A nanobody on the helical face of ribonuclease VapC

The surface that this nanobody covered on ribonuclease VapC, from the Terrabacteria group, was built mostly from helices. Leucines and an alanine gave it a hydrophobic patch, while arginines, glutamates and serines offered partners for salt bridges and hydrogen bonds. All structures and binding effects described here were computed, and none was measured.

Target sequence: MIVDASALVCIIKGEPERAAILEVLLSAERADTGAPTLVETRLALRSLGLLGQASLNRLLDALQIGVVPFGAEHAERADEAHQLYGRGSGHPAGLNYGDCMAYAVASVEGRRLLFKGNDFIHIDIESAL

Starting nanobody sequence: EVQLVESGGGLVQPGGSLTLSCAASGFTFSDNVMAWYRQAPGKKRELVAAIGTGGSAKYMDSVKGRFTISRDNAKNSVYLQMNSLRAEDTAVYYCAREIEEFLFEFSWGQGTLVTVSS

The two are predicted to dock like this:
Amino acid sequence: MIVDASALVCIIKGEPERAAILEVLLSAERADTGAPTLVETRLALRSLGLLGQASLNRLLDALQIGVVPFGAEHAERADEAHQLYGRGSGHPAGLNYGDCMAYAVASVEGRRLLFKGNDFIHIDIESAL
Amino acid sequence: EVQLVESGGGLVQPGGSLTLSCAASGFTFSDNVMAWYRQAPGKKRELVAAIGTGGSAKYMDSVKGRFTISRDNAKNSVYLQMNSLRAEDTAVYYCAREIEEFLFEFSWGQGTLVTVSS
Repeated sequence: MIVDASALVCIIKGEPERAAILEVLLSAERADTGAPTLVETRLALRSLGLLGQASLNRLLDALQIGVVPFGAEHAERADEAHQLYGRGSGHPAGLNYGDCMAYAVASVEGRRLLFKGNDFIHIDIESAL
Repeated sequence: EVQLVESGGGLVQPGGSLTLSCAASGFTFSDNVMAWYRQAPGKKRELVAAIGTGGSAKYMDSVKGRFTISRDNAKNSVYLQMNSLRAEDTAVYYCAREIEEFLFEFSWGQGTLVTVSS
């Protein structure tokens, strides 16, 4: 599966969905995150300082979550996703920049997406939840 | 006071089996991710298996299919069933619990020695 920033932030910040997301990750044979998603996650955790960054590193290591390189095919898919589902497209999904990166990785790699919230429920990506 | 007490270690021949137990107290056991780590001499401590609050489990590749982690929330206990033991499984095994929900951090017990030798 491909892990979105919303799922990683949920675990580290202890949000209500944490236990359910952890159960999915613990049962997964392989979990990875896109390189842009890792950057987004580190930025989102910056308010927790060095402790938040260290917790993310421990989570990635303990659950053996790898990083998928983001290449030209991913970039094209992310642009297409923004045109179809992005803010200002008229589509109810209203994907932001980071959402389009996570979608592109999951779509190109042919893998399910693990996320929190409603950003991806209206589009053509299979949920890992 | 948080306590994690491991037991069940010992000397076993290659191909043998052991069950490790960890008795936990001083925290709400059912709300915590539990894990087993091990440390062989001269090596870094490594994750062996983890089990979530809903019972989903993850294993390191080298033990997958041989080891089984389980939990009993009524007894505040976590177990590691180790089958088809090999010499490279020789280590001190540590029971671990998540320290803080939002930081994803573990604390450790005293450890129990497993020696796999003929």

Residues were numbered sequentially along each chain, without an antibody numbering scheme. Two binding loops, CDR2 and CDR3, made most of the starting interface. In CDR2, the backbone from T53 to S56 hydrogen-bonded to target E23, and K58 lay against target L26, L63 and Q64. In CDR3, E98 and E105 paired with target R18 and R58 respectively, while F104 rested on target L59 and A62. Each variant was compared with its parent, the best design up to that point.

The edits G52→S in CDR2 and E105→L in CDR3 together decreased predicted affinity sharply. Binder G52 had just grazed target E23 and L26, and E105 had formed a salt bridge with target R58. The variant had no reliable pose. Crowding at the glycine and loss of the charge pair were both plausible causes.

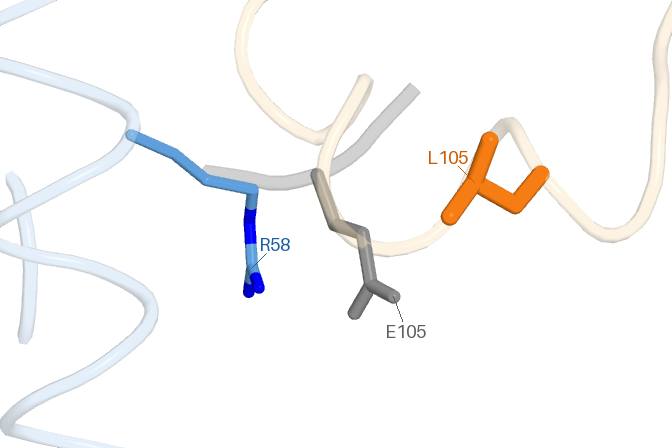
E105→L is laid onto the parent's pose beside target R58, with the old side chain gray, the new one orange and the target blue. Throughout, dashed lines are the polar contacts of just the one model drawn; only those that persist from model to model count as bonds in the text.

With E101→K in CDR3, predicted affinity increased, and this variant became the parent. Both residues hydrogen-bonded to target R18 through their backbone, so the contacts did not explain why reversing the charge helped.

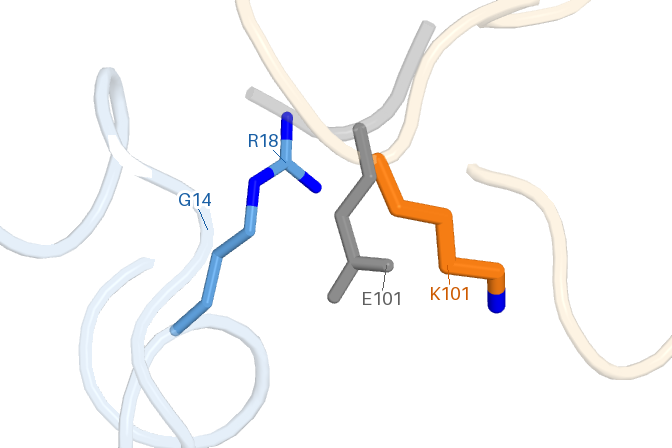
E101→K is shown with target G14 and R18.

G55→I in CDR2 decreased predicted affinity. The glycine had made glancing contact with target E23, whereas isoleucine found no lasting partner. A branched hydrophobic residue may have been a poor fit for a turn that presented its backbone to a carboxylate.

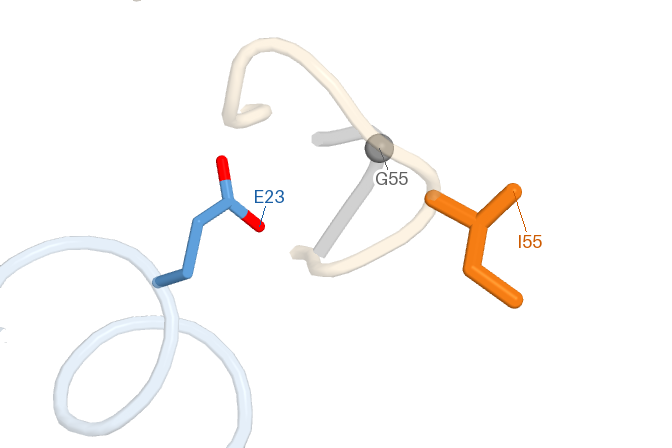
G55→I is shown beside target E23.

Combining G55→K with K101→Y led to a decrease in predicted affinity. Binder K55 made a backbone hydrogen bond to target E23, and binder K58 gained packing against target Q64. In CDR3, however, Y101 leaned on target G14 and lacked the lysine's backbone bond to target R18. That loss may have outweighed the gains.

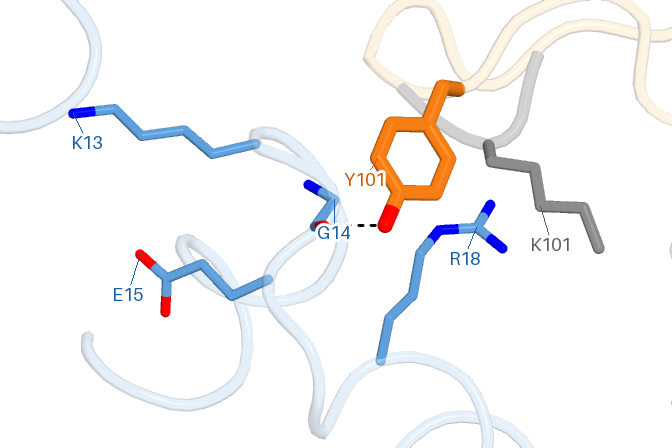
K101→Y is shown among target K13, G14, E15 and R18.

When K58→M in CDR2 accompanied K101→L, predicted affinity decreased greatly. Methionine kept the packing against target L26 and L63 but could not replace the lysine's hydrogen bond to the backbone of target A28. Binder L101 gave up the bond to target R18 and only brushed target R58. Although binder V33 gained contact with target L22, binder S56, F102 and F104 each lost an interaction. Both loops were disturbed, and neither edit could be singled out.

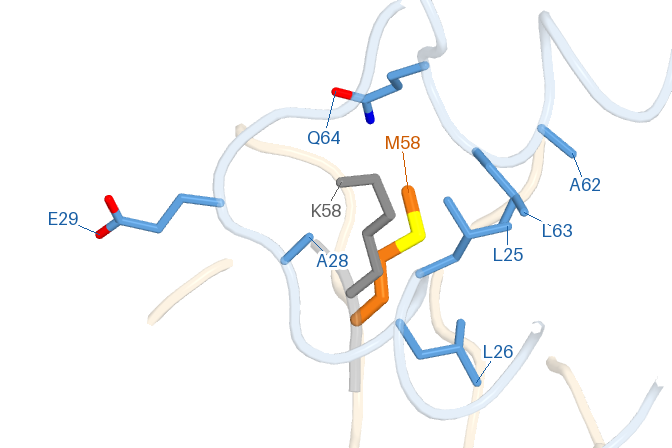
K58→M is shown with target residues including L26, A28 and L63.

G52→F, made alone, produced a large decrease in predicted affinity. The glycine had sat close to target E23 and L26, and with phenylalanine there the nanobody could not be placed with confidence. The earlier variant carrying serine had fared similarly, suggesting that this part of CDR2 had little room for a side chain.

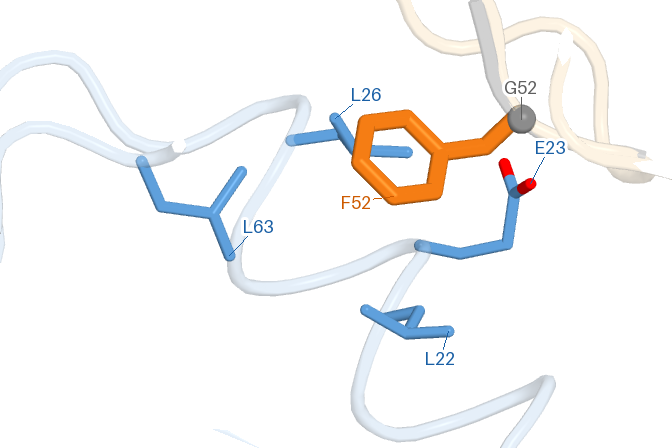
G52→F is laid onto the parent's pose near target L22, E23, L26 and L63.

K101→Y by itself decreased predicted affinity steeply. The parent's lysine had made a backbone bond to target R18, but the variant gave no dependable structure for comparison. The result implicated tyrosine in the earlier decrease with G55→K, though it left unexplained why that pair had suffered less.

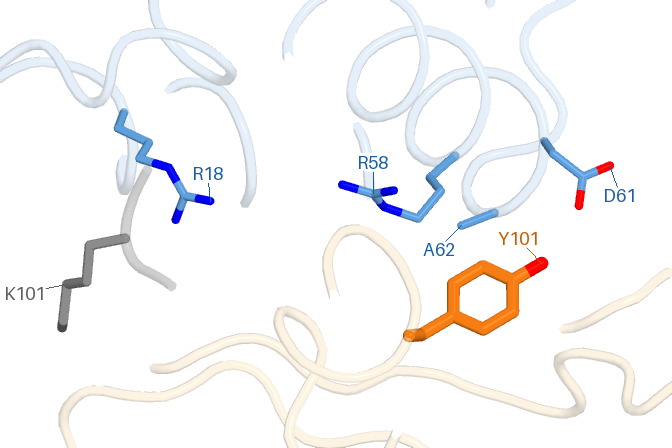
K101→Y is laid onto the parent's pose with target R18, R58, D61 and A62.

The pair K58→F in CDR2 and F102→Y in CDR3 increased predicted affinity, and both edits were carried forward. Binder F58 lost the hydrogen bond to target A28 but spread across target L26, A62, L63 and Q64, while Y102 lay against target K13 as phenylalanine had. Binder F104 also reached target L63, and binder S56 and L103 shed some packing. A broad ring on the hydrophobic patch was a plausible source of the gain, but no variant separated the two edits.

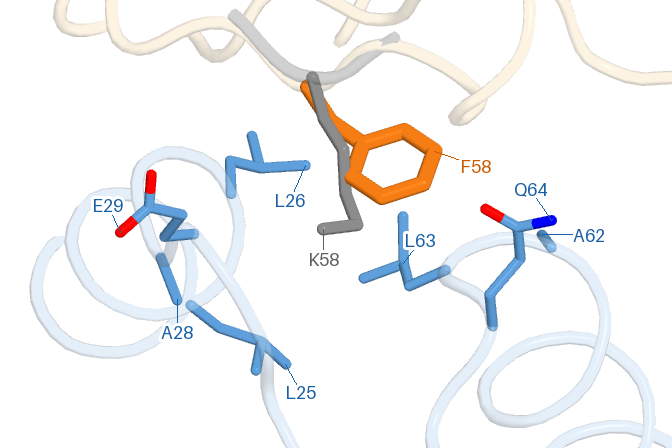
K58→F is shown with target residues including L26, A62, L63 and Q64.

After L103→S in CDR3, predicted affinity decreased markedly. The leucine's backbone had hydrogen-bonded to target S55 and R58, and no trustworthy pose emerged with serine. Since serine could in principle make the same backbone bonds, hydrophobic bulk may have been needed to keep the loop in place.

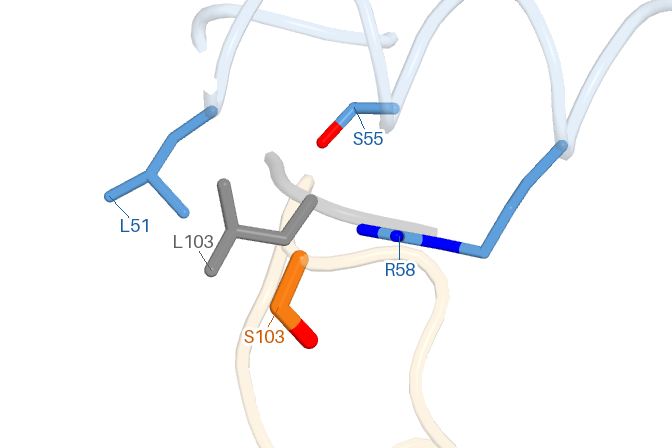
L103→S is laid onto the parent's pose near target L51, S55 and R58.

G55→D and A57→T, both in CDR2, left predicted affinity about the same, and the parent was retained. Aspartate preserved the backbone bond to target E23, and threonine, like alanine, only skimmed target L26 and S27. Framework K44 gained a salt bridge to target D61, while binder F104 lost contact with target L63. Glycine was evidently not essential at binder position 55.

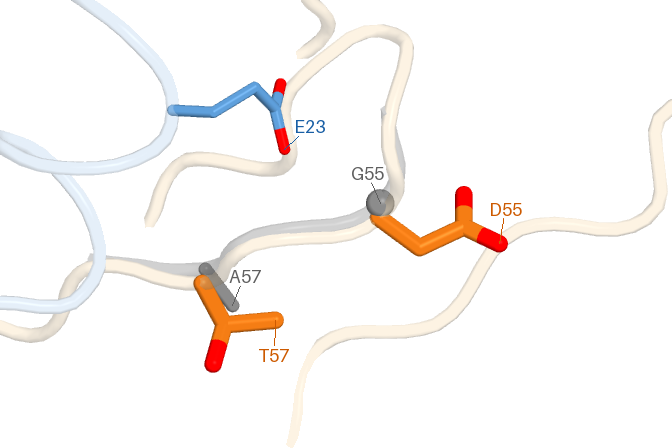
G55→D and A57→T are shown with target E23.

The CDR2 edits I51→V and F58→L brought a large decrease in predicted affinity. Binder I51 had scarcely met target L26, whereas F58 had covered much of the hydrophobic patch. Loss of the ring seemed the likelier cause, but the variant's pose was uncertain, and valine might also have altered the loop's support.

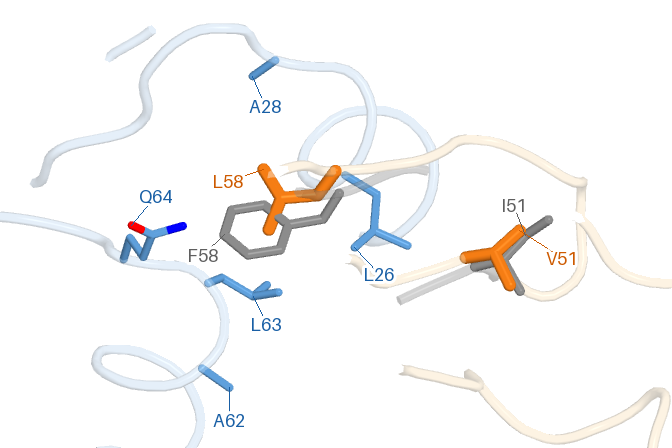
F58→L and I51→V are shown with target L26, A28, A62, L63 and Q64.

With L103→R and F104→R side by side in CDR3, predicted affinity decreased sharply. Both original residues had made backbone bonds to target R58, and F104 had nestled against target L59 and L63. No reliable pose remained, perhaps because the edits put positive charges near a target arginine while removing hydrophobic packing.

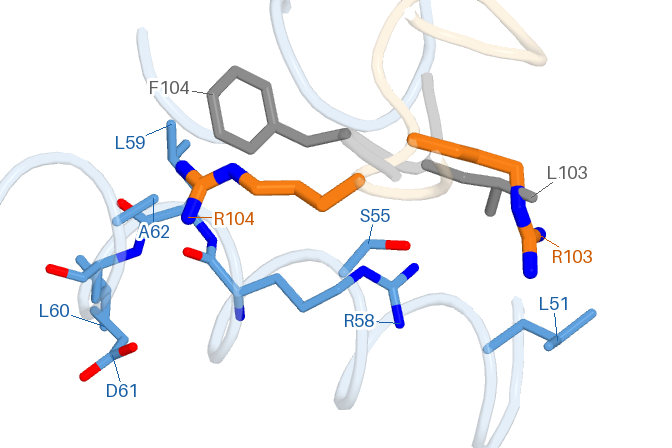
L103→R and F104→R are laid onto the parent's pose near target residues including S55, R58 and L59.

T53→L in CDR2 left predicted affinity essentially unchanged and was not kept. Leucine made the same backbone hydrogen bond to target E23 as threonine, which suggested that the main chain did the work at this position.

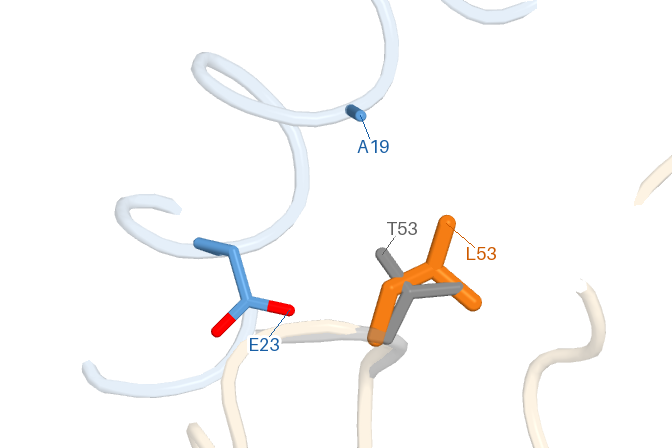
T53→L is shown beside target A19 and E23.

F104→W decreased predicted affinity greatly. The phenyl ring had fitted against target L59 and L63, with its backbone bonded to target R58, but the tryptophan variant had no well-defined placement. The larger indole may have exceeded the available space.

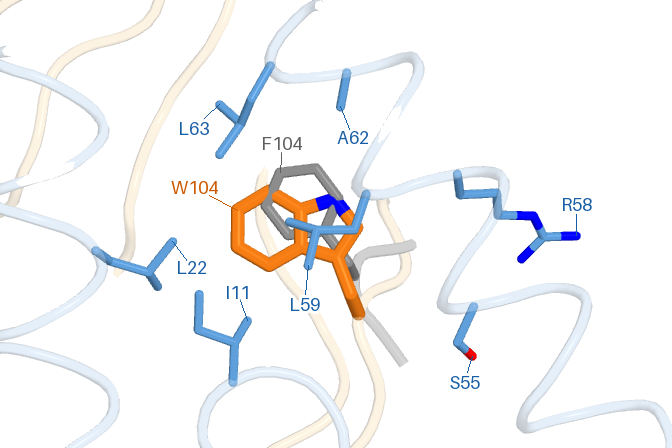
F104→W is shown among target residues including R58, L59, A62 and L63.

For L103→W, predicted affinity held about level, and the parent stayed. Tryptophan exchanged the backbone bonds to target S55 and R58 for packing against target L48, L51 and G52. Set beside the serine result, this suggested that the position needed a substantial hydrophobic residue but accepted more than one shape.

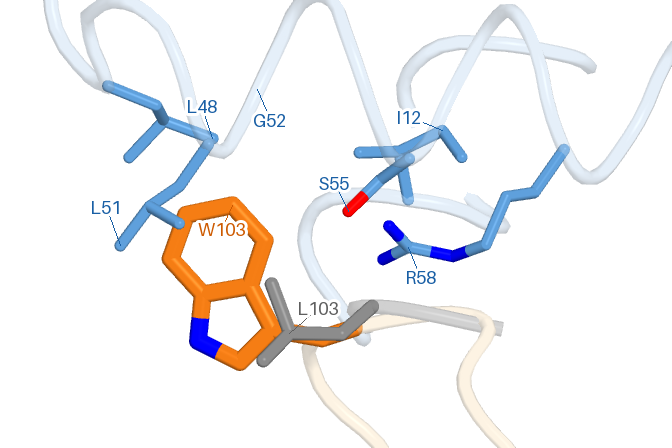
L103→W is shown with target I12, L48, L51, G52, S55 and R58.

F104→Y caused a large decrease in predicted affinity. Only a hydroxyl had been added to the ring that lay on target L59 and L63, yet the pose became unreliable. Burying that polar group among leucines may have been costly. Together with the tryptophan and arginine variants, this pointed to a snug, nonpolar site in the parent.

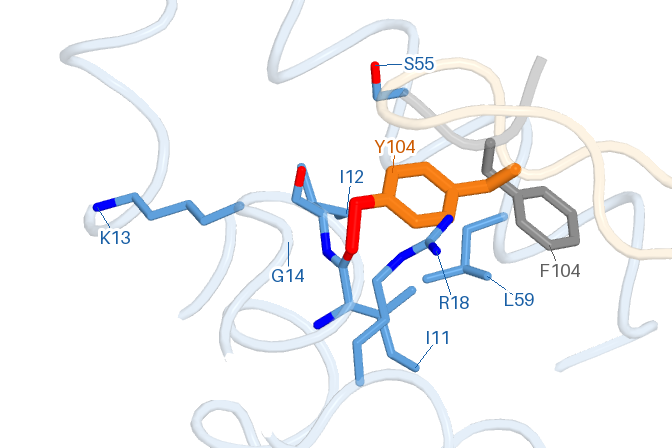
F104→Y is shown with target residues including I11, I12, S55 and L59.

E98→D in CDR3 increased predicted affinity, making this variant the parent. The shorter acid kept the salt bridge to target R18, and the pose shifted. Binder I99 now touched target L63, and binder E100 hydrogen-bonded to target S55 and, through its backbone, to target R18. In exchange, binder L103 lost its bond to target S55, and F104 lost its bond to target R58 and its packing against target L59. Holding the charge pair on a shorter tether may have drawn the loop into a more favorable arrangement.

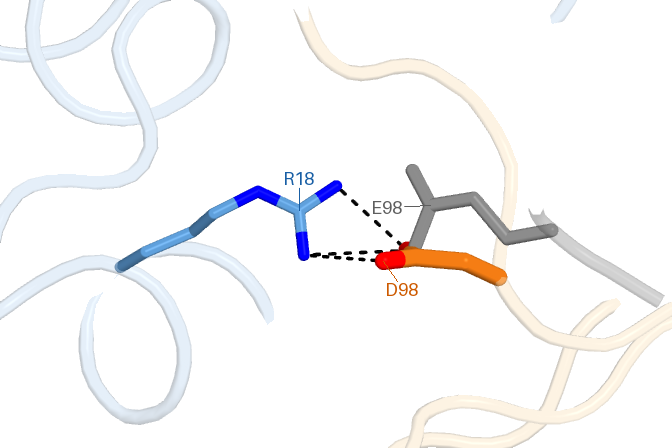
E98→D is shown with target R18.

When G54→E and F58→V were combined in CDR2, predicted affinity decreased steeply. The glycine's backbone had bonded to target E23, and the ring had covered target L26, L63 and Q64. Repulsion between the glutamates and the short reach of valine were both possible causes, but there was no dependable pose in which to examine them.

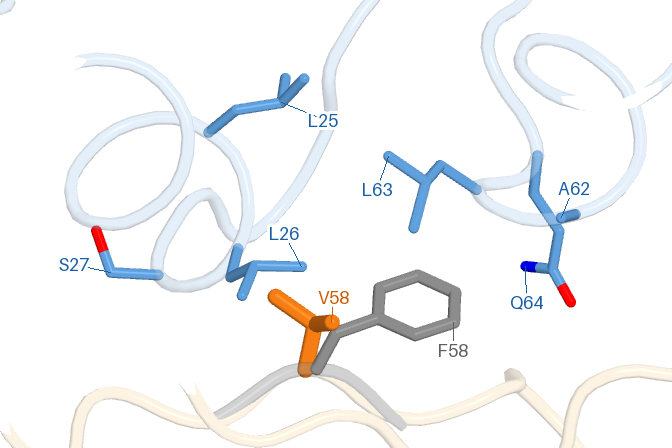
F58→V is laid onto the parent's pose near target residues including L26, L63 and Q64.

The best design overall carried K58→F, E98→D, E101→K and F102→Y, and its predicted affinity was far higher than that of the starting nanobody.

Final nanobody sequence: EVQLVESGGGLVQPGGSLTLSCAASGFTFSDNVMAWYRQAPGKKRELVAAIGTGGSAFYMDSVKGRFTISRDNAKNSVYLQMNSLRAEDTAVYYCARDIEKYLFEFSWGQGTLVTVSS

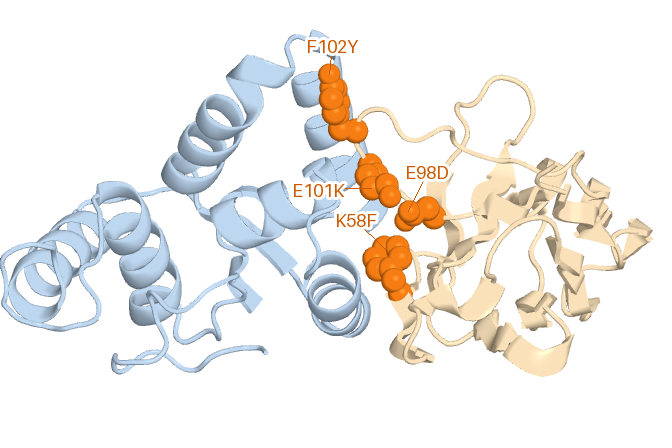
The final complex is shown with the target pale blue, the binder pale orange and the side chains that differ from the start as orange spheres.

In the confidently modelled final complex, CDR2 joined a polar anchor to a hydrophobic one. The backbone of binder residues 53 to 56 held target E23, helped by the S56 side chain, and F58 covered target L26, L63 and Q64. The predictions favored glycine at binder position 52 and designs with phenylalanine at 58, while tolerating leucine at 53 and the pair of aspartate at 55 and threonine at 57. From the framework, L47 rested on target A62, and D61 and K64 hydrogen-bonded to target Q64 and E29 respectively.

In CDR3, the predictions favored a short acid at position 98 to pair with target R18. The resulting pose placed binder I99 on target L63, E100 in a salt bridge with target R58, and Y102 against target I12, L48, L51 and G52. Lysine was the preferred residue tried at binder position 101, where it lay against target G14 and R18 despite the nearby like charge. Before the pose shifted, binder position 103 called for hydrophobic bulk and 104 for phenylalanine, although neither was a main contact afterward. The predictions argued against bulk at binder position 52, isoleucine at 55, tyrosine at 101, serine at 103 and larger or more polar rings at 104, and, on the weaker evidence of paired edits, against aliphatic replacements at 58.